Designing a minibinder for a class V aminotransferase

How can a small protein grip a surface that is both charged and greasy? This site on a class V aminotransferase from Streptomyces laurentii mixes glutamates, which are costly to pull out of water, with aromatic rings, prolines and other nonpolar groups, many of them on loops.

Target sequence: MRDGRVERGVNPVDSEADTDAEGAAWDRLAGLLPEPAAGEVRDCRAIGEQEAGLGLLVGGLLAYGVALDGTTRAELSVLTETWGEREVLAARLAACADTGAPSPVRLLPAGETDGESDDTTGDPVSSVRVPWIACDRCAATLLRIHTREPWGELSYLAEAYVVDDRSWDTAADAYAALLACSPPA

Starting binder sequence, 71 residues: RRLTRRELQERIHDLQKEVYELVAQIKDPAERERVYSIVGYYKAEAEDLEEEIEVLEEGVRLAEEILRAEQ

All structures and outcomes here are computed, with no affinity measurements behind them.

The binder's first helix runs from target Glu51 and Gly84, past Tyr156 and Leu157, to Pro150 and Trp151. Its second and third helices also meet target Trp151, and the third lies against target Tyr156. Each mutant is made from the best design so far and compared with it. Mutations are always in the binder, and target residues are identified as such.

1. What happens with tyrosine in place of Arg5? This first-helix arginine makes a backbone hydrogen bond to target Glu51, hydrogen-bonds to the backbone of target Gly84 and rests against target Val88. The mutant is strongly disfavored by the calculation and is dropped. No reliable bound arrangement emerges, so there are no new contacts to describe. A rigid, neutral ring probably cannot substitute for a long, flexible, positive hydrogen-bond donor in these acidic surroundings.

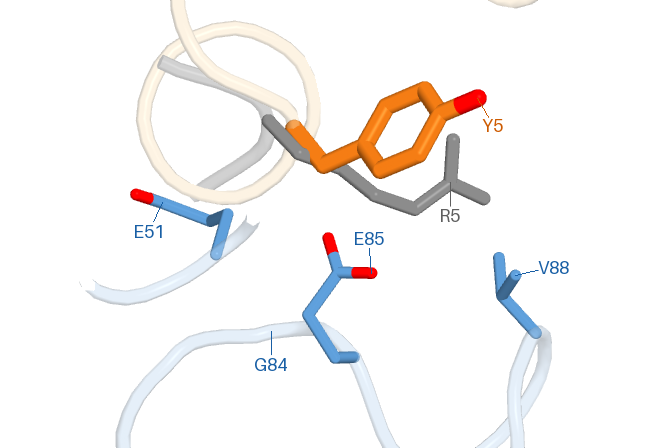
Tyrosine in place of Arg5 near target Glu51, Gly84, Glu85 and Val88, with the old side chain gray, the new one orange and target residues blue. The close-ups each come from a single predicted structure, whose polar contacts are dashed; only those that persist from model to model count as bonds in the text.

2. How does the binder fare with asparagine in place of His13 and tyrosine in place of Lys43? His13 touches target Leu157, while Lys43, on the second helix, forms a salt bridge with target Glu149 and lies against target Trp151. Predicted affinity is lower, and neither mutation is kept. Asn13 still meets target Leu157, but Tyr43 trades the lysine's contacts for one with target Glu153. Arg6 gains a hydrogen bond to the backbone of target Thr82 as Arg5 loses its bond to target Gly84. The missing charge pair is a plausible cause, though not an isolated one.

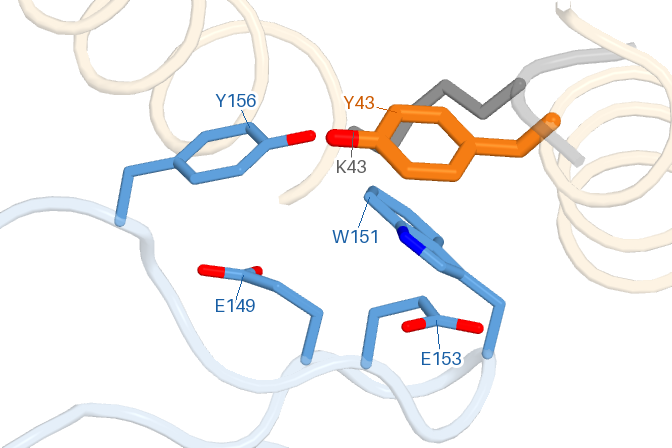
Tyrosine in place of Lys43, with target Glu149, Trp151, Glu153 and Tyr156.

3. What about threonine in place of Glu10 with leucine in place of Tyr20? Both are on the first helix, where Glu10 grazes target Leu157 and Tyr20 covers target Val125 and Pro150. This is a poorer predicted binder and is set aside. Thr10 remains peripheral, and Leu20 meets target Pro150 and Trp151 but not Val125. Tyr36 gains a backbone hydrogen bond to target Trp151, but Leu56 leaves that ring and Lys43 loses its salt bridge. The shorter side chain at position 20 may let the interface shift unfavorably.

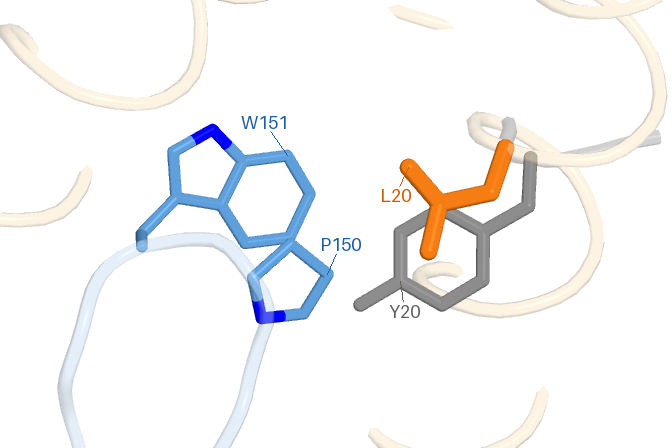
Leucine in place of Tyr20 beside target Pro150 and Trp151, with the old binder laid onto the new pose.

4. What comes of leucine in place of Lys17 and glutamate in place of Ala30? Neither original residue, on the first and second helices respectively, touches the target consistently. The pair is predicted to be helpful, and the mutant becomes the best design so far. The new residues also stay clear of the target, although Tyr20 adds a contact with target Pro124. The contacts do little to explain the gain, which may arise within the binder's own fold and cannot be credited to either mutation alone.

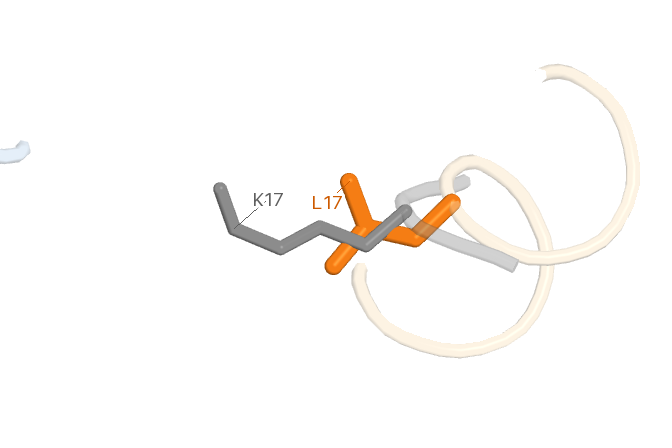
Leucine in place of Lys17, with no target residue close enough to be drawn.

5. How does the calculation treat serine in place of Gln9 with valine in place of Tyr20? Gln9 hydrogen-bonds to the backbone of target Gly84 and lies against target Tyr156 and Leu157. Tyr20 now spans target Pro124, Val125, Pro150 and Trp151. Predicted affinity is far lower, so both are discarded. Ser9 keeps the packing without the hydrogen bond, and Val20 reaches only the prolines. Arg5 also lets go of target Gly84, Gln16 loses a hydrogen bond to target Glu149, and His13 swings from target Leu157 to Thr147 and Glu149. Shortening side chains toward both ends of the helix probably unsettles its seating.

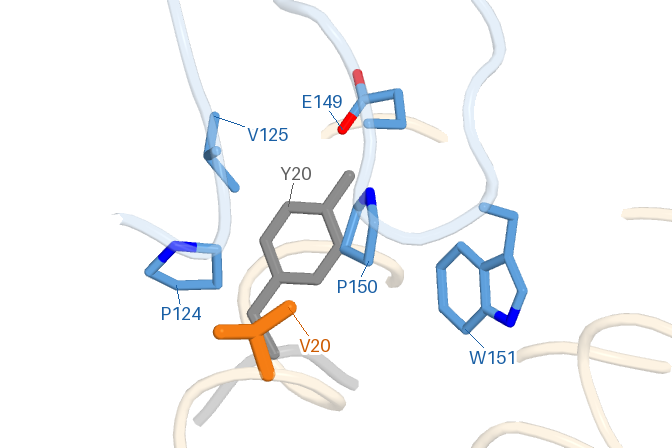
Valine in place of Tyr20, with target Pro124, Val125, Glu149, Pro150 and Trp151.

6. What is the effect of alanine in place of Gln16? This first-helix glutamine hydrogen-bonds to target Glu149 and touches target Trp151. The mutant is favored by the calculation and is carried forward. Ala16 keeps only the contact with the tryptophan. The lost hydrogen bond may have barely repaid the cost of taking polar groups out of water, whereas a methyl group suits both a helix and a neighboring aromatic ring.

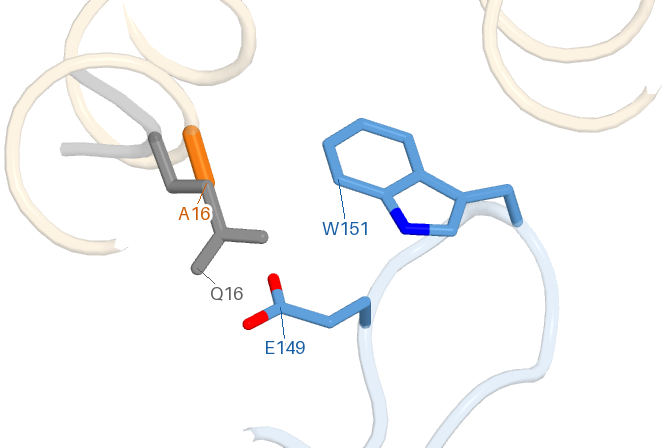
Alanine in place of Gln16, with target Glu149 and Trp151.

7. What follows from leucine in place of Gln9 and tyrosine in place of Lys43? Gln9 still bonds to the backbone of target Gly84 beside Tyr156 and Leu157. Lys43 lies on target Trp151, and its salt bridge is now with target Glu153. The combination is expected to hurt and is not adopted. Both new residues touch these same neighbors, but the hydrogen bond and salt bridge are gone, and His13 loses target Leu157. Packing alone seems a poor exchange for these polar interactions, though the two losses cannot be weighed separately.

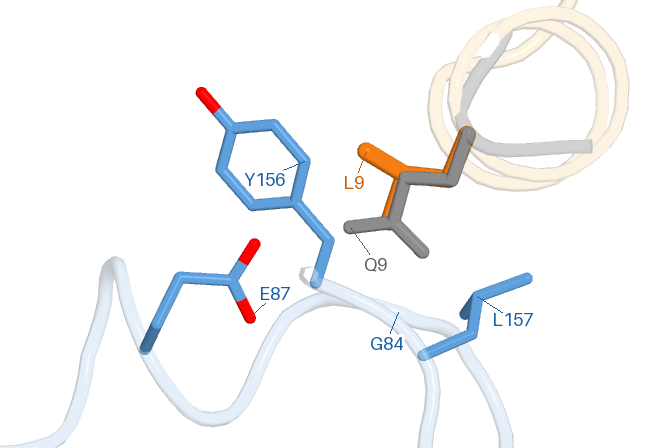
Leucine in place of Gln9, with target Gly84, Glu87, Tyr156 and Leu157.

8. What does valine in place of Ile12 do? The isoleucine, on the first helix, presses against target Tyr156. The mutation is predicted to be harmful, and isoleucine stays. Val12 still reaches the ring, and Tyr20 even gains a hydrogen bond to target Asp123. Valine is one carbon smaller, so a looser fit against the tyrosine is the likely cost.

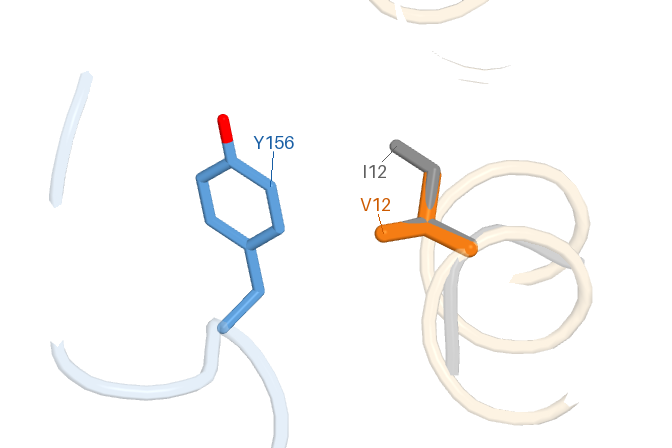
Valine in place of Ile12 beside target Tyr156.

9. How do aspartate in place of Glu10 and isoleucine in place of Ala44 fare together? Glu10 only brushes target Leu157, and Ala44, on the second helix, only brushes target Glu153. The calculation disfavors the mutant, which is left behind. Asp10 remains marginal, and Ile44 has no lasting target contact. Such small contact changes do not explain the result, but both new residues are less inclined to form helices than those they replace.

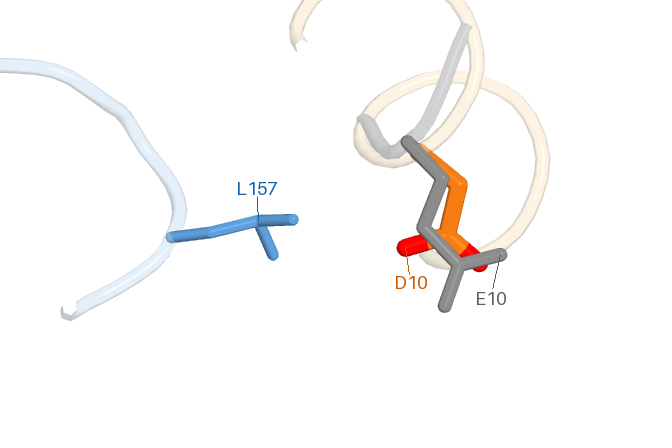
Aspartate in place of Glu10 near target Leu157.

10. And asparagine in place of Glu10, on its own? The glutamate again has just its glancing contact with target Leu157. Predicted affinity is about the same, and the best design so far stands. Asn10 grazes the same leucine, suggesting that this edge position does not need its negative charge.

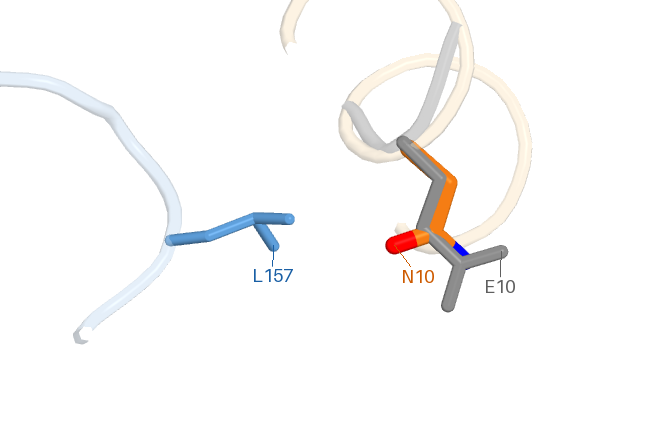
Asparagine in place of Glu10 near target Leu157.

11. What results from tryptophan in place of Arg1 with leucine in place of Lys43? Arg1, in the binder's opening loop, has no regular target partner, while Lys43 touches target Trp151 and pairs with target Glu153. The result is a poorer predicted binder, and both mutations are dropped. Trp1 finds no partner either, and Leu43 keeps the ring contact without the salt bridge. As with tyrosine here, removing the charge may be costly, although a second mutation again clouds the comparison.

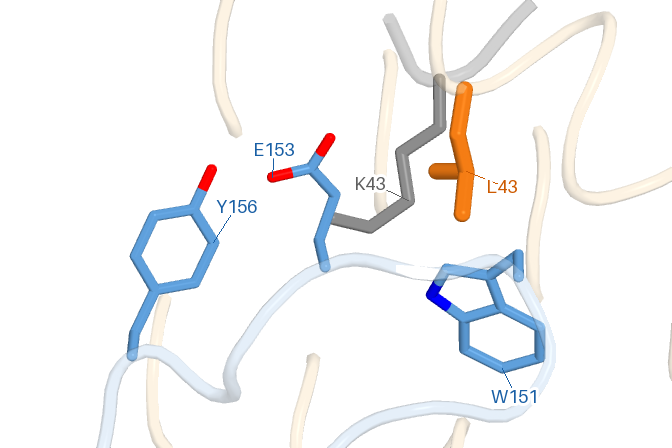
Leucine in place of Lys43, with target Trp151, Glu153 and Tyr156.

12. What happens with methionine in place of Ile12 and phenylalanine in place of Leu49? Ile12 and the third helix's Leu49 both lie against target Tyr156. The calculation disfavors the pair, so the originals remain. Both replacements still touch the ring, and Arg5 gains a salt bridge with target Glu85, but Gln9 loses target Leu157. Together with the valine result, this suggests that the fit around the tyrosine depends on shape as well as greasiness.

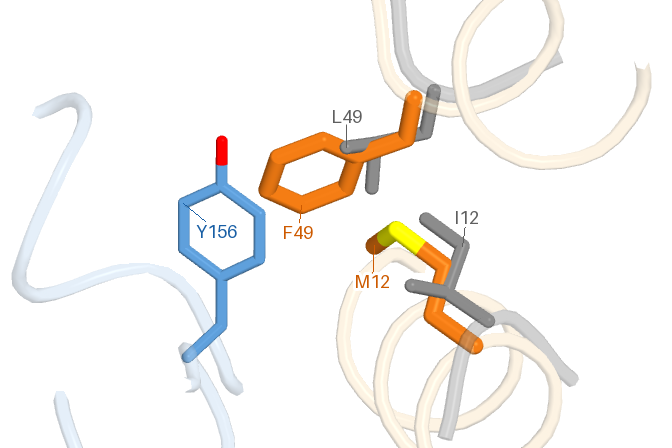
Methionine in place of Ile12 and phenylalanine in place of Leu49, around target Tyr156.

13. What about glutamine in place of Arg2 with arginine in place of Tyr20? Arg2, in the opening loop, forms a salt bridge with target Glu49, and Tyr20 at this stage rests on target Pro124. Predicted affinity is higher, making this the best design so far. Gln2 has no persistent target contact. Arg20 lies along target Val125 and Pro150 and forms a salt bridge with target Glu149. Its long nonpolar stem and charged tip suit this mixed patch and probably account for the gain, though neither mutation is tested alone.

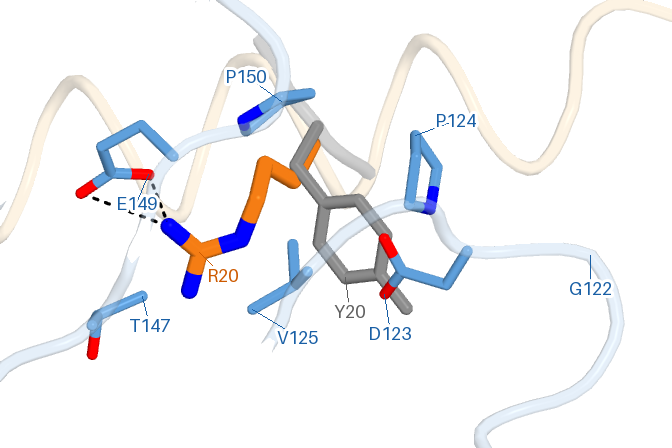
Arginine in place of Tyr20, with target residues including Pro124, Val125, Glu149 and Pro150.

14. How does the design respond to glutamine in place of Arg6 and leucine in place of Ala16? Arg6 makes a backbone hydrogen bond to target Glu51, bonds to the backbone of target Glu81 and touches target Leu157. Ala16 sits against target Trp151. The mutant is a much poorer predicted binder and is discarded. Gln6 exchanges the arginine's contacts for a hydrogen bond to the backbone of target Thr82. Leu16 touches target Glu149 and Trp151, while Arg20 loses its salt bridge and its contact with target Pro150. Leucine may crowd out Arg20 while glutamine loosens the helix's other end.

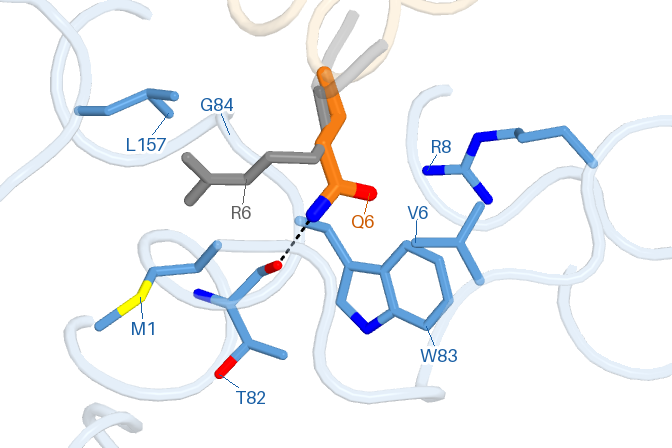
Glutamine in place of Arg6, with target residues including Thr82, Trp83, Gly84 and Leu157.

15. What is predicted for histidine in place of Arg5 with arginine in place of Lys43? Arg5 hydrogen-bonds to target Glu51 and Gly84 and touches target Val88, while Lys43 engages target Trp151 and Glu153. The pair is expected to hurt badly and is not kept. His5 retains its backbone bond to target Glu51 but loses the Gly84 bond and the Val88 contact. Arg43 stays on the tryptophan and pairs with target Glu149, which Arg20 relinquishes. Histidine probably lacks the necessary reach, and the arginines may compete for one carboxylate.

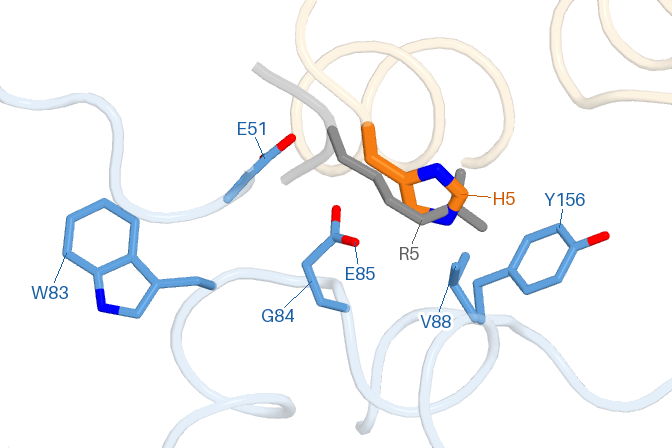
Histidine in place of Arg5, with target residues including Glu51, Gly84, Glu85 and Val88.

16. What comes of lysine in place of Arg20 and tryptophan in place of Val39? Arg20 engages target Val125, Glu149 and Pro150, and Val39, on the second helix, touches target Trp151. The calculation strongly disfavors this mutant, and it is dropped. Lys20 keeps the salt bridge and the proline contact but misses target Val125. Trp39 still meets target Trp151, while Tyr36 loses target Pro124 and Glu52 moves away from the like charge of target Glu153. The bulky indole may wedge the surfaces apart, or lysine may cover its patch less well.

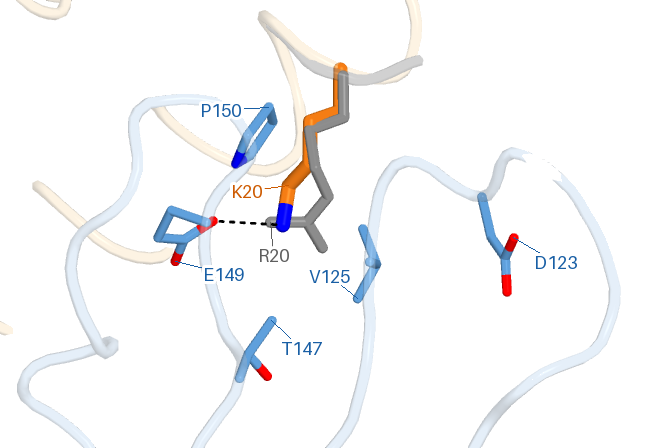
Lysine in place of Arg20, with target Asp123, Val125, Thr147, Glu149 and Pro150.

The best design overall is mutant 13, a far better predicted binder than the start, with a confidently modelled interface. It carries glutamine in place of Arg2, alanine in place of Gln16, leucine in place of Lys17, arginine in place of Tyr20 and glutamate in place of Ala30.

Its sequence: RQLTRRELQERIHDLALEVRELVAQIKDPEERERVYSIVGYYKAEAEDLEEEIEVLEEGVRLAEEILRAEQ

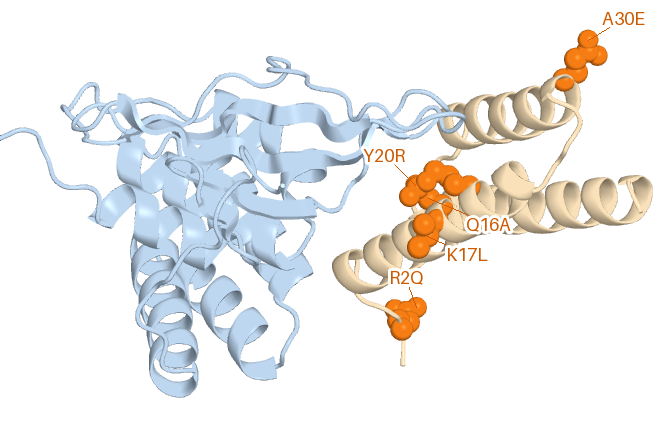
The whole final complex, with the target pale blue, the binder pale orange and side chains that differ from the start shown as orange spheres.

At the start of the first helix, the predictions favor long hydrogen-bond donors that reach the target's backbone: Arg5 and Gln9 at target Gly84, and Arg6 at target Glu81. Around target Tyr156 they favor the branched nonpolar shapes of Ile12 and Leu49, with Glu52 supplying a hydrogen bond. Target Trp151 is met by a small residue at binder position 16, along with Tyr36, Val39 and Leu56. Positive charges appear best placed with separate partners, Arg20 with target Glu149 and Lys43 with target Glu153, while position 10 tolerates a neutral amide.

The predictions argue against rings at position 5, shorter side chains at 6, 9, 12 or 20, extra bulk at 16, 39 or 49, and loss of charge at 43. Only the evidence at positions 5, 10, 12 and 16 includes single mutations, so the advice for the others is more tentative.